# Side-chain swaps in a minibinder against kynurenine formamidase

Bacterial kynurenine formamidase is a hydrolase of the tryptophan degradation pathway. The site examined here consisted mainly of three loop segments, faced by a helical minibinder of 73 residues.

Target sequence: MIRRFDLTLPFGAGVPAWPGEPLPILTRLSDMDNGDACNVTRLNFAVHYGTHLDAPIHFIRDGADVASLALDVLMGPCSVVHVPDHVAEIGPAELEALAVPPGCERLLLATRNSALWNQPNHPFFTDFIAFTPAGAQWLVERGIKLVGIDYLSVQRFADAEPTTHRVLLGAGIVAVEGLDMRGIDPGEYELVCLPLKLIGADGSPCRVVLTRNS

Starting binder sequence: GREEIAEELKRVMEEVAEASGDEEDFEAAREFIRYFKQYLKRSPDASDAEAERMAKGTFAKFKMRVELNARQR

This is the structural model for those sequences.
């Protein structure tokens, strides 16, 4: 029996924006409730809203855009690991303590961040769990091709420099942010993490799904 | 202490906003100081070093917002 798990937060409702960025605007251009023949909605949004991925060009001059990301990176075997609740940041020591299998290429981390999604209107939470720059380097050295975390950045808010992003994206690692990891057990899955095929874009909303045979 | 760190952060952000004179930059300063004060409220046991690190990160994000505001004019 194949089970499917949707790791995607609702778009346009209940998710805080990154500080200083506008929330998505959904505008009904035509509306059957106003007597129009159909419903048509226009979206205006920053591509890094909610559950989304970052492409290298986000921080790397001449880096790959969203449209050029390889499907073999975005789809395939994936490990889920749980970060203990007492962990305040994810560095090499924390990663070494996790059961990351040898040869893992796609890694999703469930942290205490996911509990924040129980409060859909929570104010942006600046002390979310994220990777240190040394933790990002560990992921590069381990051969990770895609890494995901359950708040709006892979990088600590307190970091003044974008080193974590530059290390990951500079190595061509796809960063997936804003995952809903509530109720997802640690272990092995098949991942599908697909953005819109946006030419020139530095990120995109994505639908993130895990499957496994139960 | 923490109160001193928050007042210093507020002062530096307001100096940046005063240099530009744009109301959007003053609004950004108020927004980012709110986030920092919320952090302090949630983290009563944070050390001064931890609070200073968060203040520096907060200021960096504020400066990025000010740069974006300037480009949109």

The target's loops spanned Trp18 to Glu21, Pro123 to Asp127 and Arg156 to Ala160. Helix 2 of the binder lay against the first two, while helix 3 reached all three. Each variant was made from, and compared with, the best design so far, termed the parent. All structures and effects on binding came from computation, and none from experiment.

## The flanks of the interface

The S43N variant was flagged as probably binding more tightly than the parent in the model. Ser43, in the binder loop after helix 2, had only grazed the target's Asp127, whereas Asn43 formed a hydrogen bond to it. The longer amide side chain presumably brought a donor within reach of the carboxylate. The swap was carried forward.

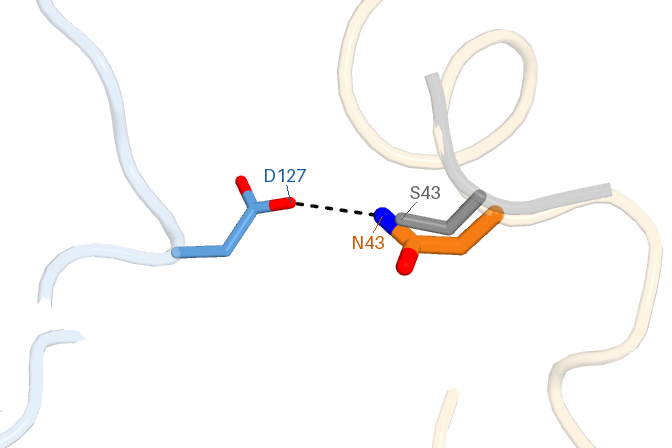
S43N beside the target's Asp127, with the old side chain in gray, the new one in orange and target residues in blue. Each close-up shows one of several predicted models, with close polar atoms joined by dashes; the description keeps to bonds found in a majority of the models.

When E31M/L68R was introduced, the computed verdict for binding was improvement. On binder helix 2, Met31 packed against the target's Pro19 and Gly20, which glutamate had scarcely reached. On helix 3, Arg68 formed a salt bridge with the target's Glu21, where leucine had made no lasting contact, although the binder's Arg65 stopped packing against Gly20. Both swaps made chemical sense, but their contributions could not be separated. The double variant became the parent.

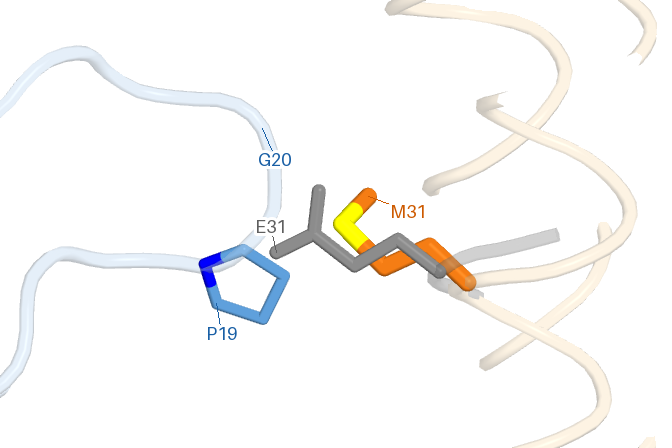
E31M beside the target's Pro19 and Gly20.

## The central faces of helices 2 and 3

Relative to the parent, A60V made the predicted interaction weaker. Alanine and valine both rested against the target's Ala160 from helix 3, and the binder's Arg65 even regained its packing against the target's Gly20. The contacts thus left the result unexplained, though valine's greater bulk or lower helix propensity may have mattered. Alanine was retained.

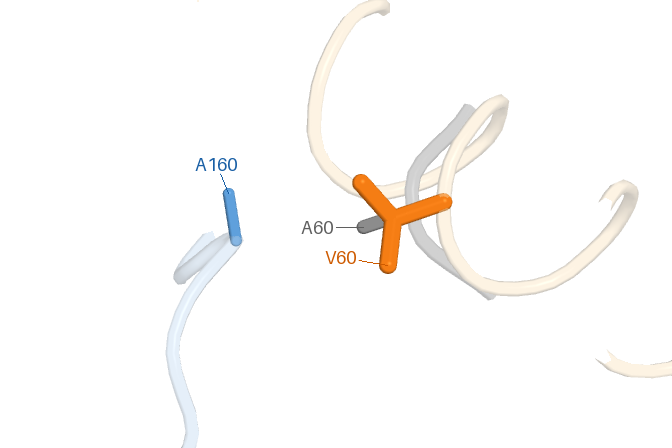
A60V beside the target's Ala160.

With F32E installed, the design was predicted to be a far inferior binder. Phe32 on helix 2 had packed against the target's Pro19, and the variant could not be placed reliably on the target. Aromatic rings pair well with proline, so a carboxylate probably both removed a favorable contact and brought charge to a nonpolar patch.

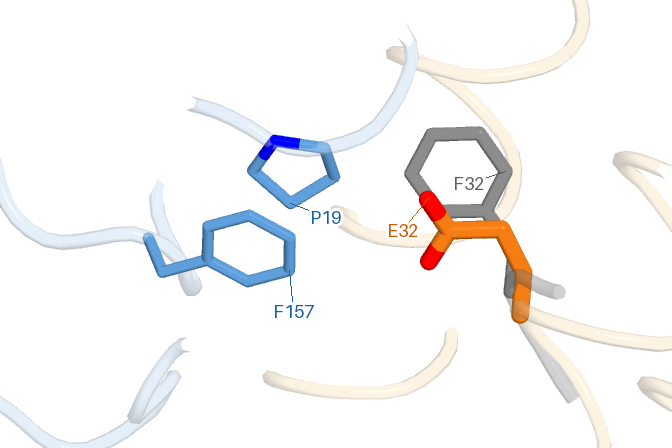
F32E laid onto the parent's pose, with the target's Pro19 and Phe157.

The calculation flagged Y35P as probably much looser in binding than the parent. Tyr35 on helix 2 had spanned two target loops by touching Pro19 and Phe124, and no dependable complex emerged with proline. Proline lacks both the aromatic ring and the backbone hydrogen-bond donor needed within a helix, so lost packing and helix distortion may each have contributed.

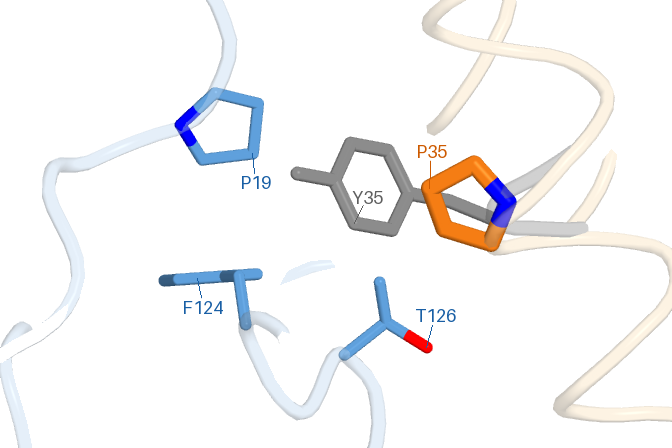
Y35P superimposed on the parent's pose, with the target's Pro19, Phe124 and Thr126.

For M54I, the modelled verdict was severe impairment of binding. From helix 3, Met54 had joined two target loops, packing against Thr126 and Asp127 on one and Phe157 and Ala158 on the other. The isoleucine variant had no well-defined binding mode. Since isoleucine is also hydrophobic and similar in volume, the result suggested that methionine's reach and flexibility mattered.

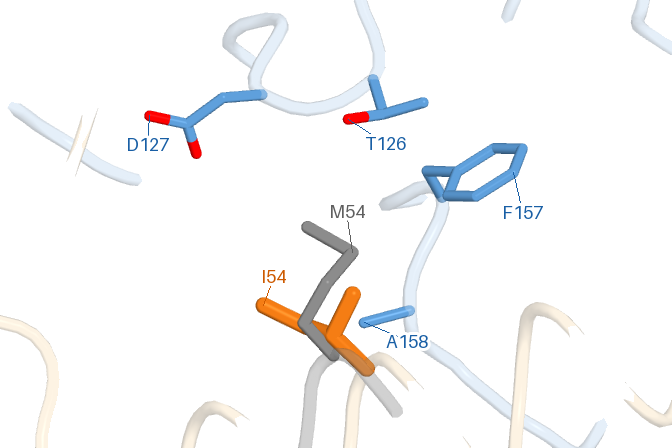
M54I among the target's Thr126, Asp127, Phe157 and Ala158.

## Side chains facing the target's Asp127 and Gly20

Compared with the parent, R42K weakened the computed interaction. Arg42, at the end of binder helix 2, had packed against the target's Phe125, hydrogen-bonded to Thr126 and formed a salt bridge with Asp127. Lysine kept only the packing. Positive charge alone was apparently insufficient, perhaps because the broad guanidinium group can serve two polar partners at once.

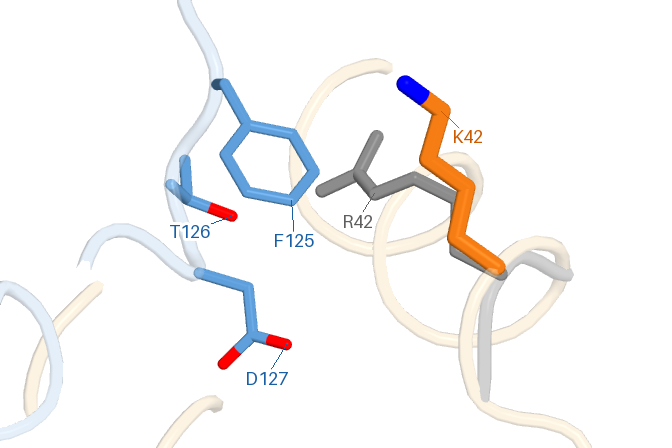
R42K beside the target's Phe125, Thr126 and Asp127.

With R65V in place, the design emerged as a superior binder in the prediction. Arg65 on helix 3 had hydrogen-bonded to the backbone of the target's Gly20, whereas valine only brushed Pro19 and Gly20. The binder's Met31 also lost its packing against Gly20. These losses did not explain the gain, although removing a flexible, charged side chain one turn from the binder's Arg68 may have helped. The parent now carried E31M/S43N/R65V/L68R.

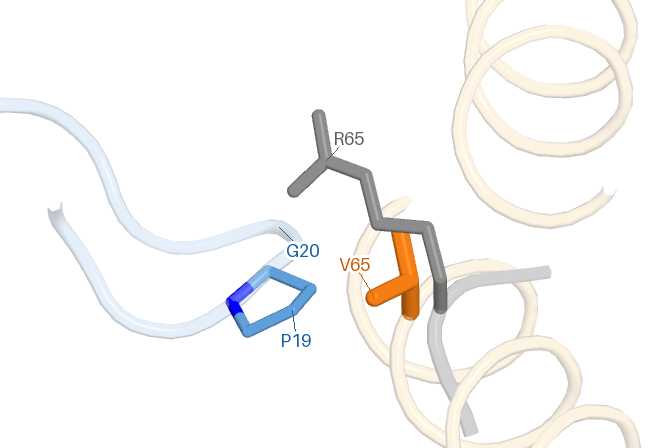
R65V beside the target's Pro19 and Gly20.

M54H was flagged with an expectation of far looser binding than the new parent. Where the binder's Met54 had nestled among the target's Thr126, Asp127, Phe157 and Ala158, histidine made only glancing contact with Asp127. Its rigid, more polar ring seemed a poor substitute for a pliable nonpolar chain between the two loops.

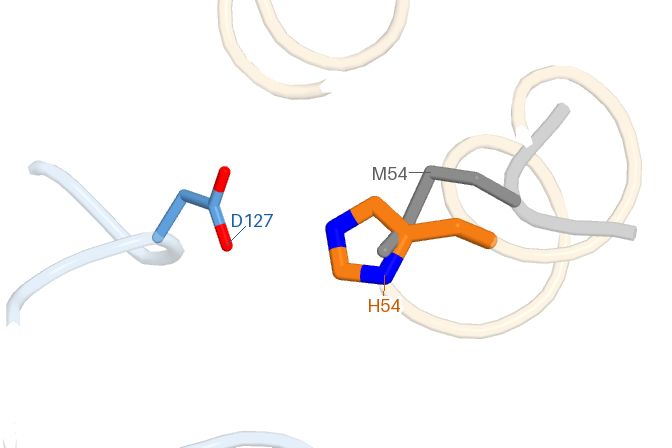
M54H near the target's Asp127, with the parent binder laid onto the variant's pose.

## Contacts along the length of the helices

When K56R/R68N was introduced, the prediction was a large impairment of binding. On helix 3, Lys56 had only skimmed the target's Ala160, and arginine there found no stable partner. The binder's Arg68 had formed a salt bridge with the target's Glu21 and a hydrogen bond to the Gly20 backbone, which the shorter, neutral asparagine reduced to a faint touch on Gly20. Position 68 was the likelier cause, though the pairing left this unproven.

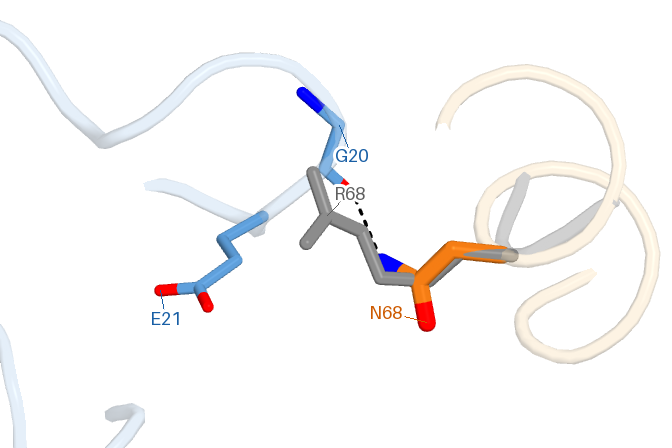
R68N near the target's Gly20 and Glu21, with the parent binder laid onto the variant's pose.

Relative to the parent, M31E/R53H made the modelled interaction much weaker. Restoring glutamate at binder position 31 exchanged packing against the target's Pro19 for marginal contact with Pro19 and Gly20. On helix 3, His53 lay against the target's Ala158 as arginine had. Lost nonpolar packing and a more negative binder near acidic target loops were both plausible causes, and neither swap could be singled out.

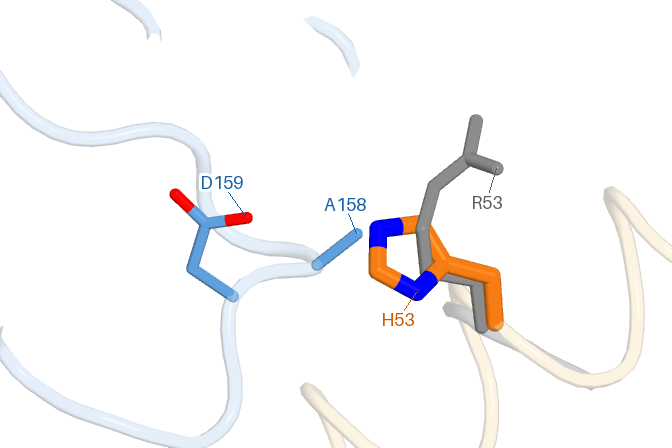
R53H beside the target's Ala158 and Asp159.

Carrying Y39T/A60T, the design was computed to be a greatly inferior binder. The binder's Tyr39 had leaned on the target's Asp127 and its Ala60 on the target's Ala160, but the variant's placement was too uncertain to assign new contacts. Threonine shortened the first side chain, enlarged the second and added β-branching to both helices, any of which could have disturbed the fit.

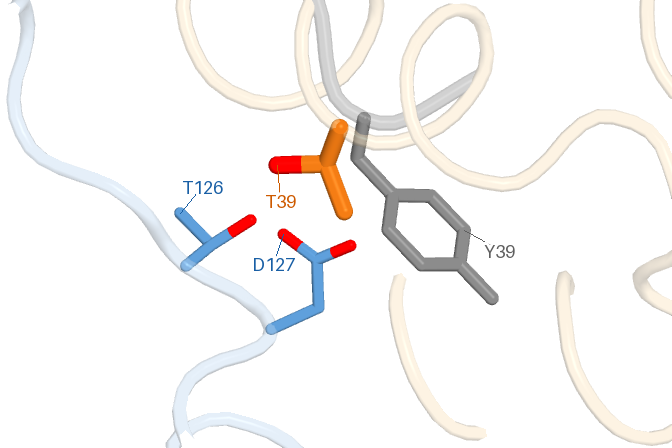
Y39T laid onto the parent's pose, with the target's Thr126 and Asp127.

R42K, now tested in the parent containing Val65, was again flagged by the model as probably looser in binding. Lysine stayed against the target's Phe125 but lost the hydrogen bond to Thr126 and the salt bridge with Asp127. This time the binder's Met54 also ceased to pack against Asp127. The preference for arginine therefore held in both backgrounds.

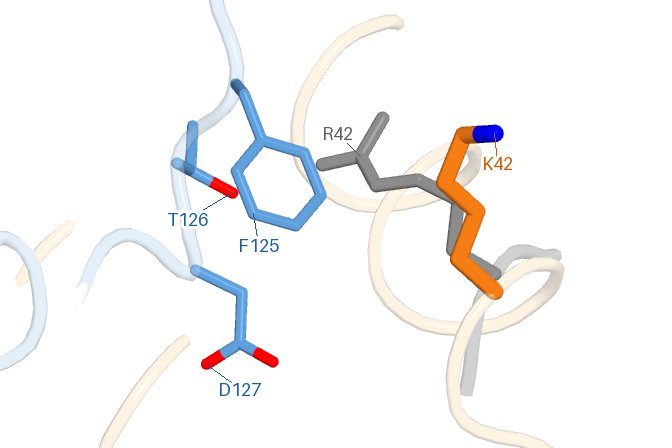
R42K with the target's Phe125, Thr126 and Asp127.

On introduction of A60S/R68A, the verdict for predicted binding was severe impairment. No trustworthy arrangement of the complex was obtained. Serine added a hydroxyl where the binder's Ala60 had met the target's nonpolar Ala160, and alanine at binder position 68 could not reproduce arginine's bonds to the target's Gly20 and Glu21. The result resembled that of K56R/R68N, but again did not isolate the arginine.

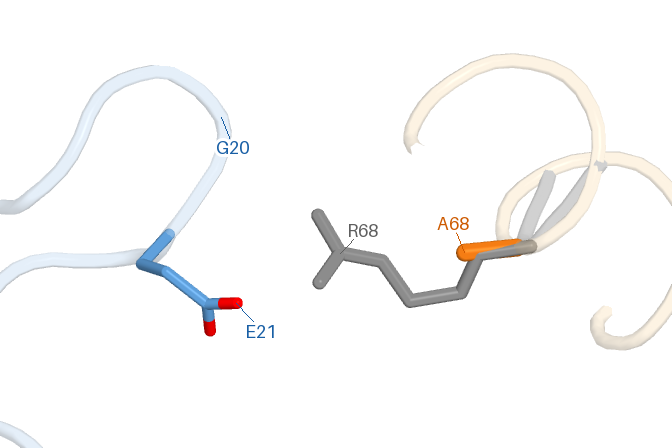
R68A superimposed on the parent's pose, with the target's Gly20 and Glu21.

## Around the target's Phe125 and Phe157

Against the parent, G57R/T58D made the expected interaction far weaker. On helix 3, Gly57 had lightly touched the target's stretch from Phe157 to Ala160, and Thr58 had just reached Phe157. The variant settled into no reliable pose. Arginine may have been too large for the space over that loop, while aspartate may have placed an unfavorable charge beside the aromatic ring. Light contact did not necessarily mean room to spare.

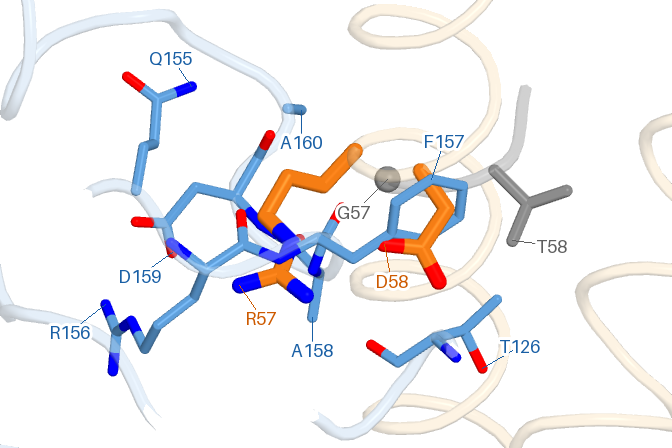
G57R/T58D laid onto the parent's pose, with the target's Thr126 and Gln155 to Ala160.

With R42Y installed, the design was modelled as an inferior binder. Tyrosine preserved the packing against the target's Phe125 but neither polar bond to Thr126 or Asp127. Elsewhere, the binder's Gln38 gained a hydrogen bond to the backbone of the target's Phe124, while the binder's Met54 lost its packing against Asp127. As with lysine, contact with Phe125 apparently could not stand in for arginine's full role.

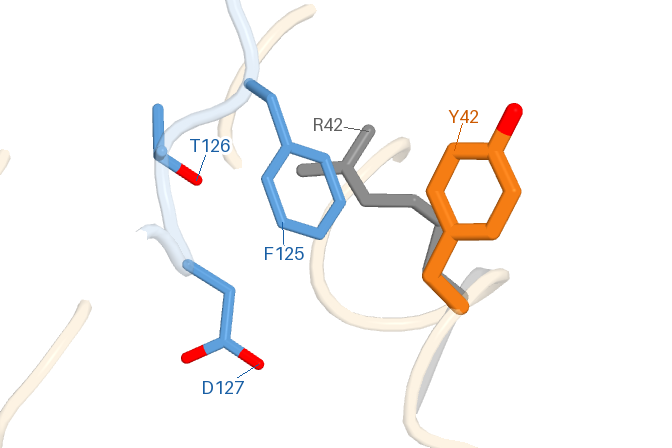
R42Y beside the target's Phe125, Thr126 and Asp127.

The prediction flagged M54W as probably binding more loosely than the parent. Tryptophan retained methionine's contacts with the target's Thr126, Asp127, Phe157 and Ala158, but the binder's Tyr39 no longer packed against Asp127. The penalty was smaller than for isoleucine or histidine, consistent with a side chain long and hydrophobic enough to join the loops, yet bulky enough to disturb a neighbor.

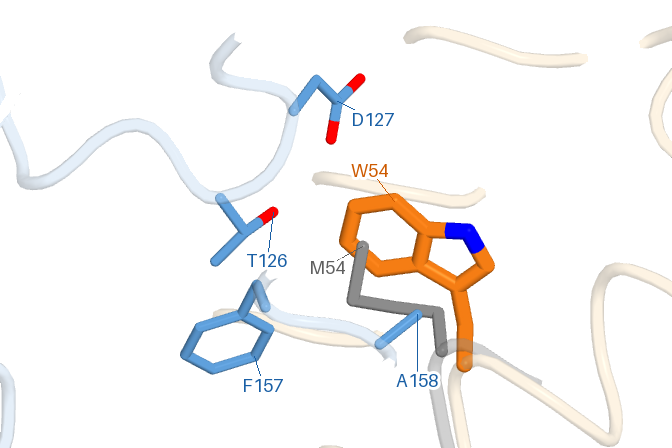
M54W among the target's Thr126, Asp127, Phe157 and Ala158.

When F32D was introduced, the computed verdict was a large loss of binding. In this parent, the binder's Phe32 had packed against both Pro19 and Phe157 of the target, and the aspartate variant yielded no credible complex. Together with F32E, this suggested that an acidic side chain of either length could not replace the ring on this nonpolar surface.

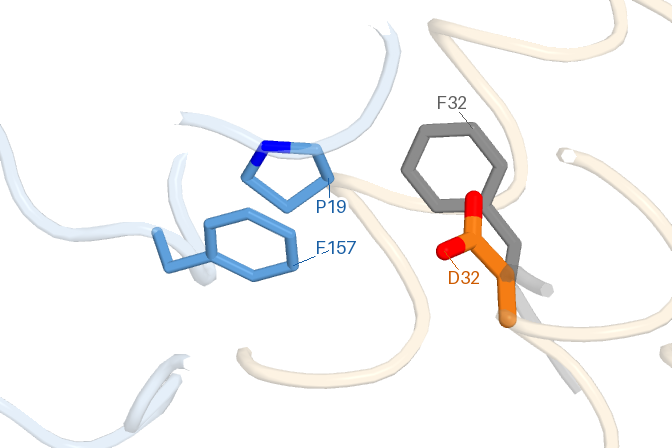
F32D laid onto the parent's pose, with the target's Pro19 and Phe157.

## The interface as a whole

The best design overall carried E31M/S43N/R65V/L68R. It was predicted to bind far better than the starting design, and its interface was modelled with confidence.

Final binder sequence: GREEIAEELKRVMEEVAEASGDEEDFEAARMFIRYFKQYLKRNPDASDAEAERMAKGTFAKFKMVVERNARQR

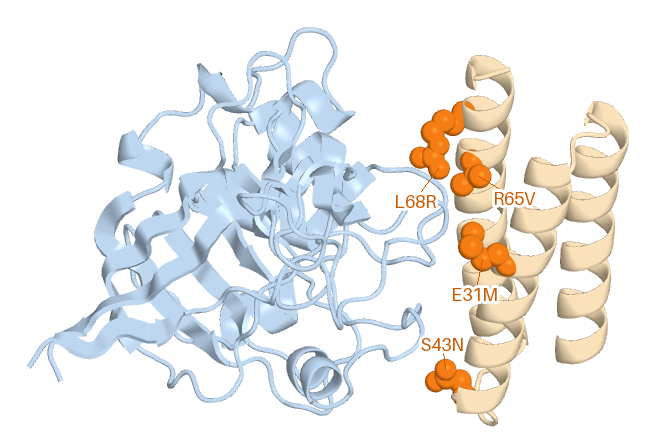
The final complex, with the target in pale blue, the binder in pale orange and side chains that differ from the start as orange spheres.

The predictions favored a binder with a nonpolar center that linked the target's loops. This meant aromatic rings at binder positions 32 and 35, against the target's Pro19 and its Phe157 or Phe124, and a flexible methionine at 54, between the target's Thr126 and Phe157 loops. Beside the target's Ala160, alanine was preferred to valine at binder position 60, and a paired swap argued for keeping the binder's Gly57 and Thr58.

Around that center, the predictions favored donors and positive charges facing the target's carboxylates: the binder's Arg42 and Asn43 at Asp127, and its Arg68 at Glu21. Support for the binder's Arg68, like that for its Met31, Tyr39 and Arg53, came only from paired swaps. Not every polar contact was worth keeping, since valine outranked arginine at binder position 65. The changes to avoid in the binder, by these predictions, were acids at 32, proline at 35, lysine or tyrosine at 42, branched or ring-bearing replacements at 54, and added bulk against the target's Phe157 to Ala160 stretch.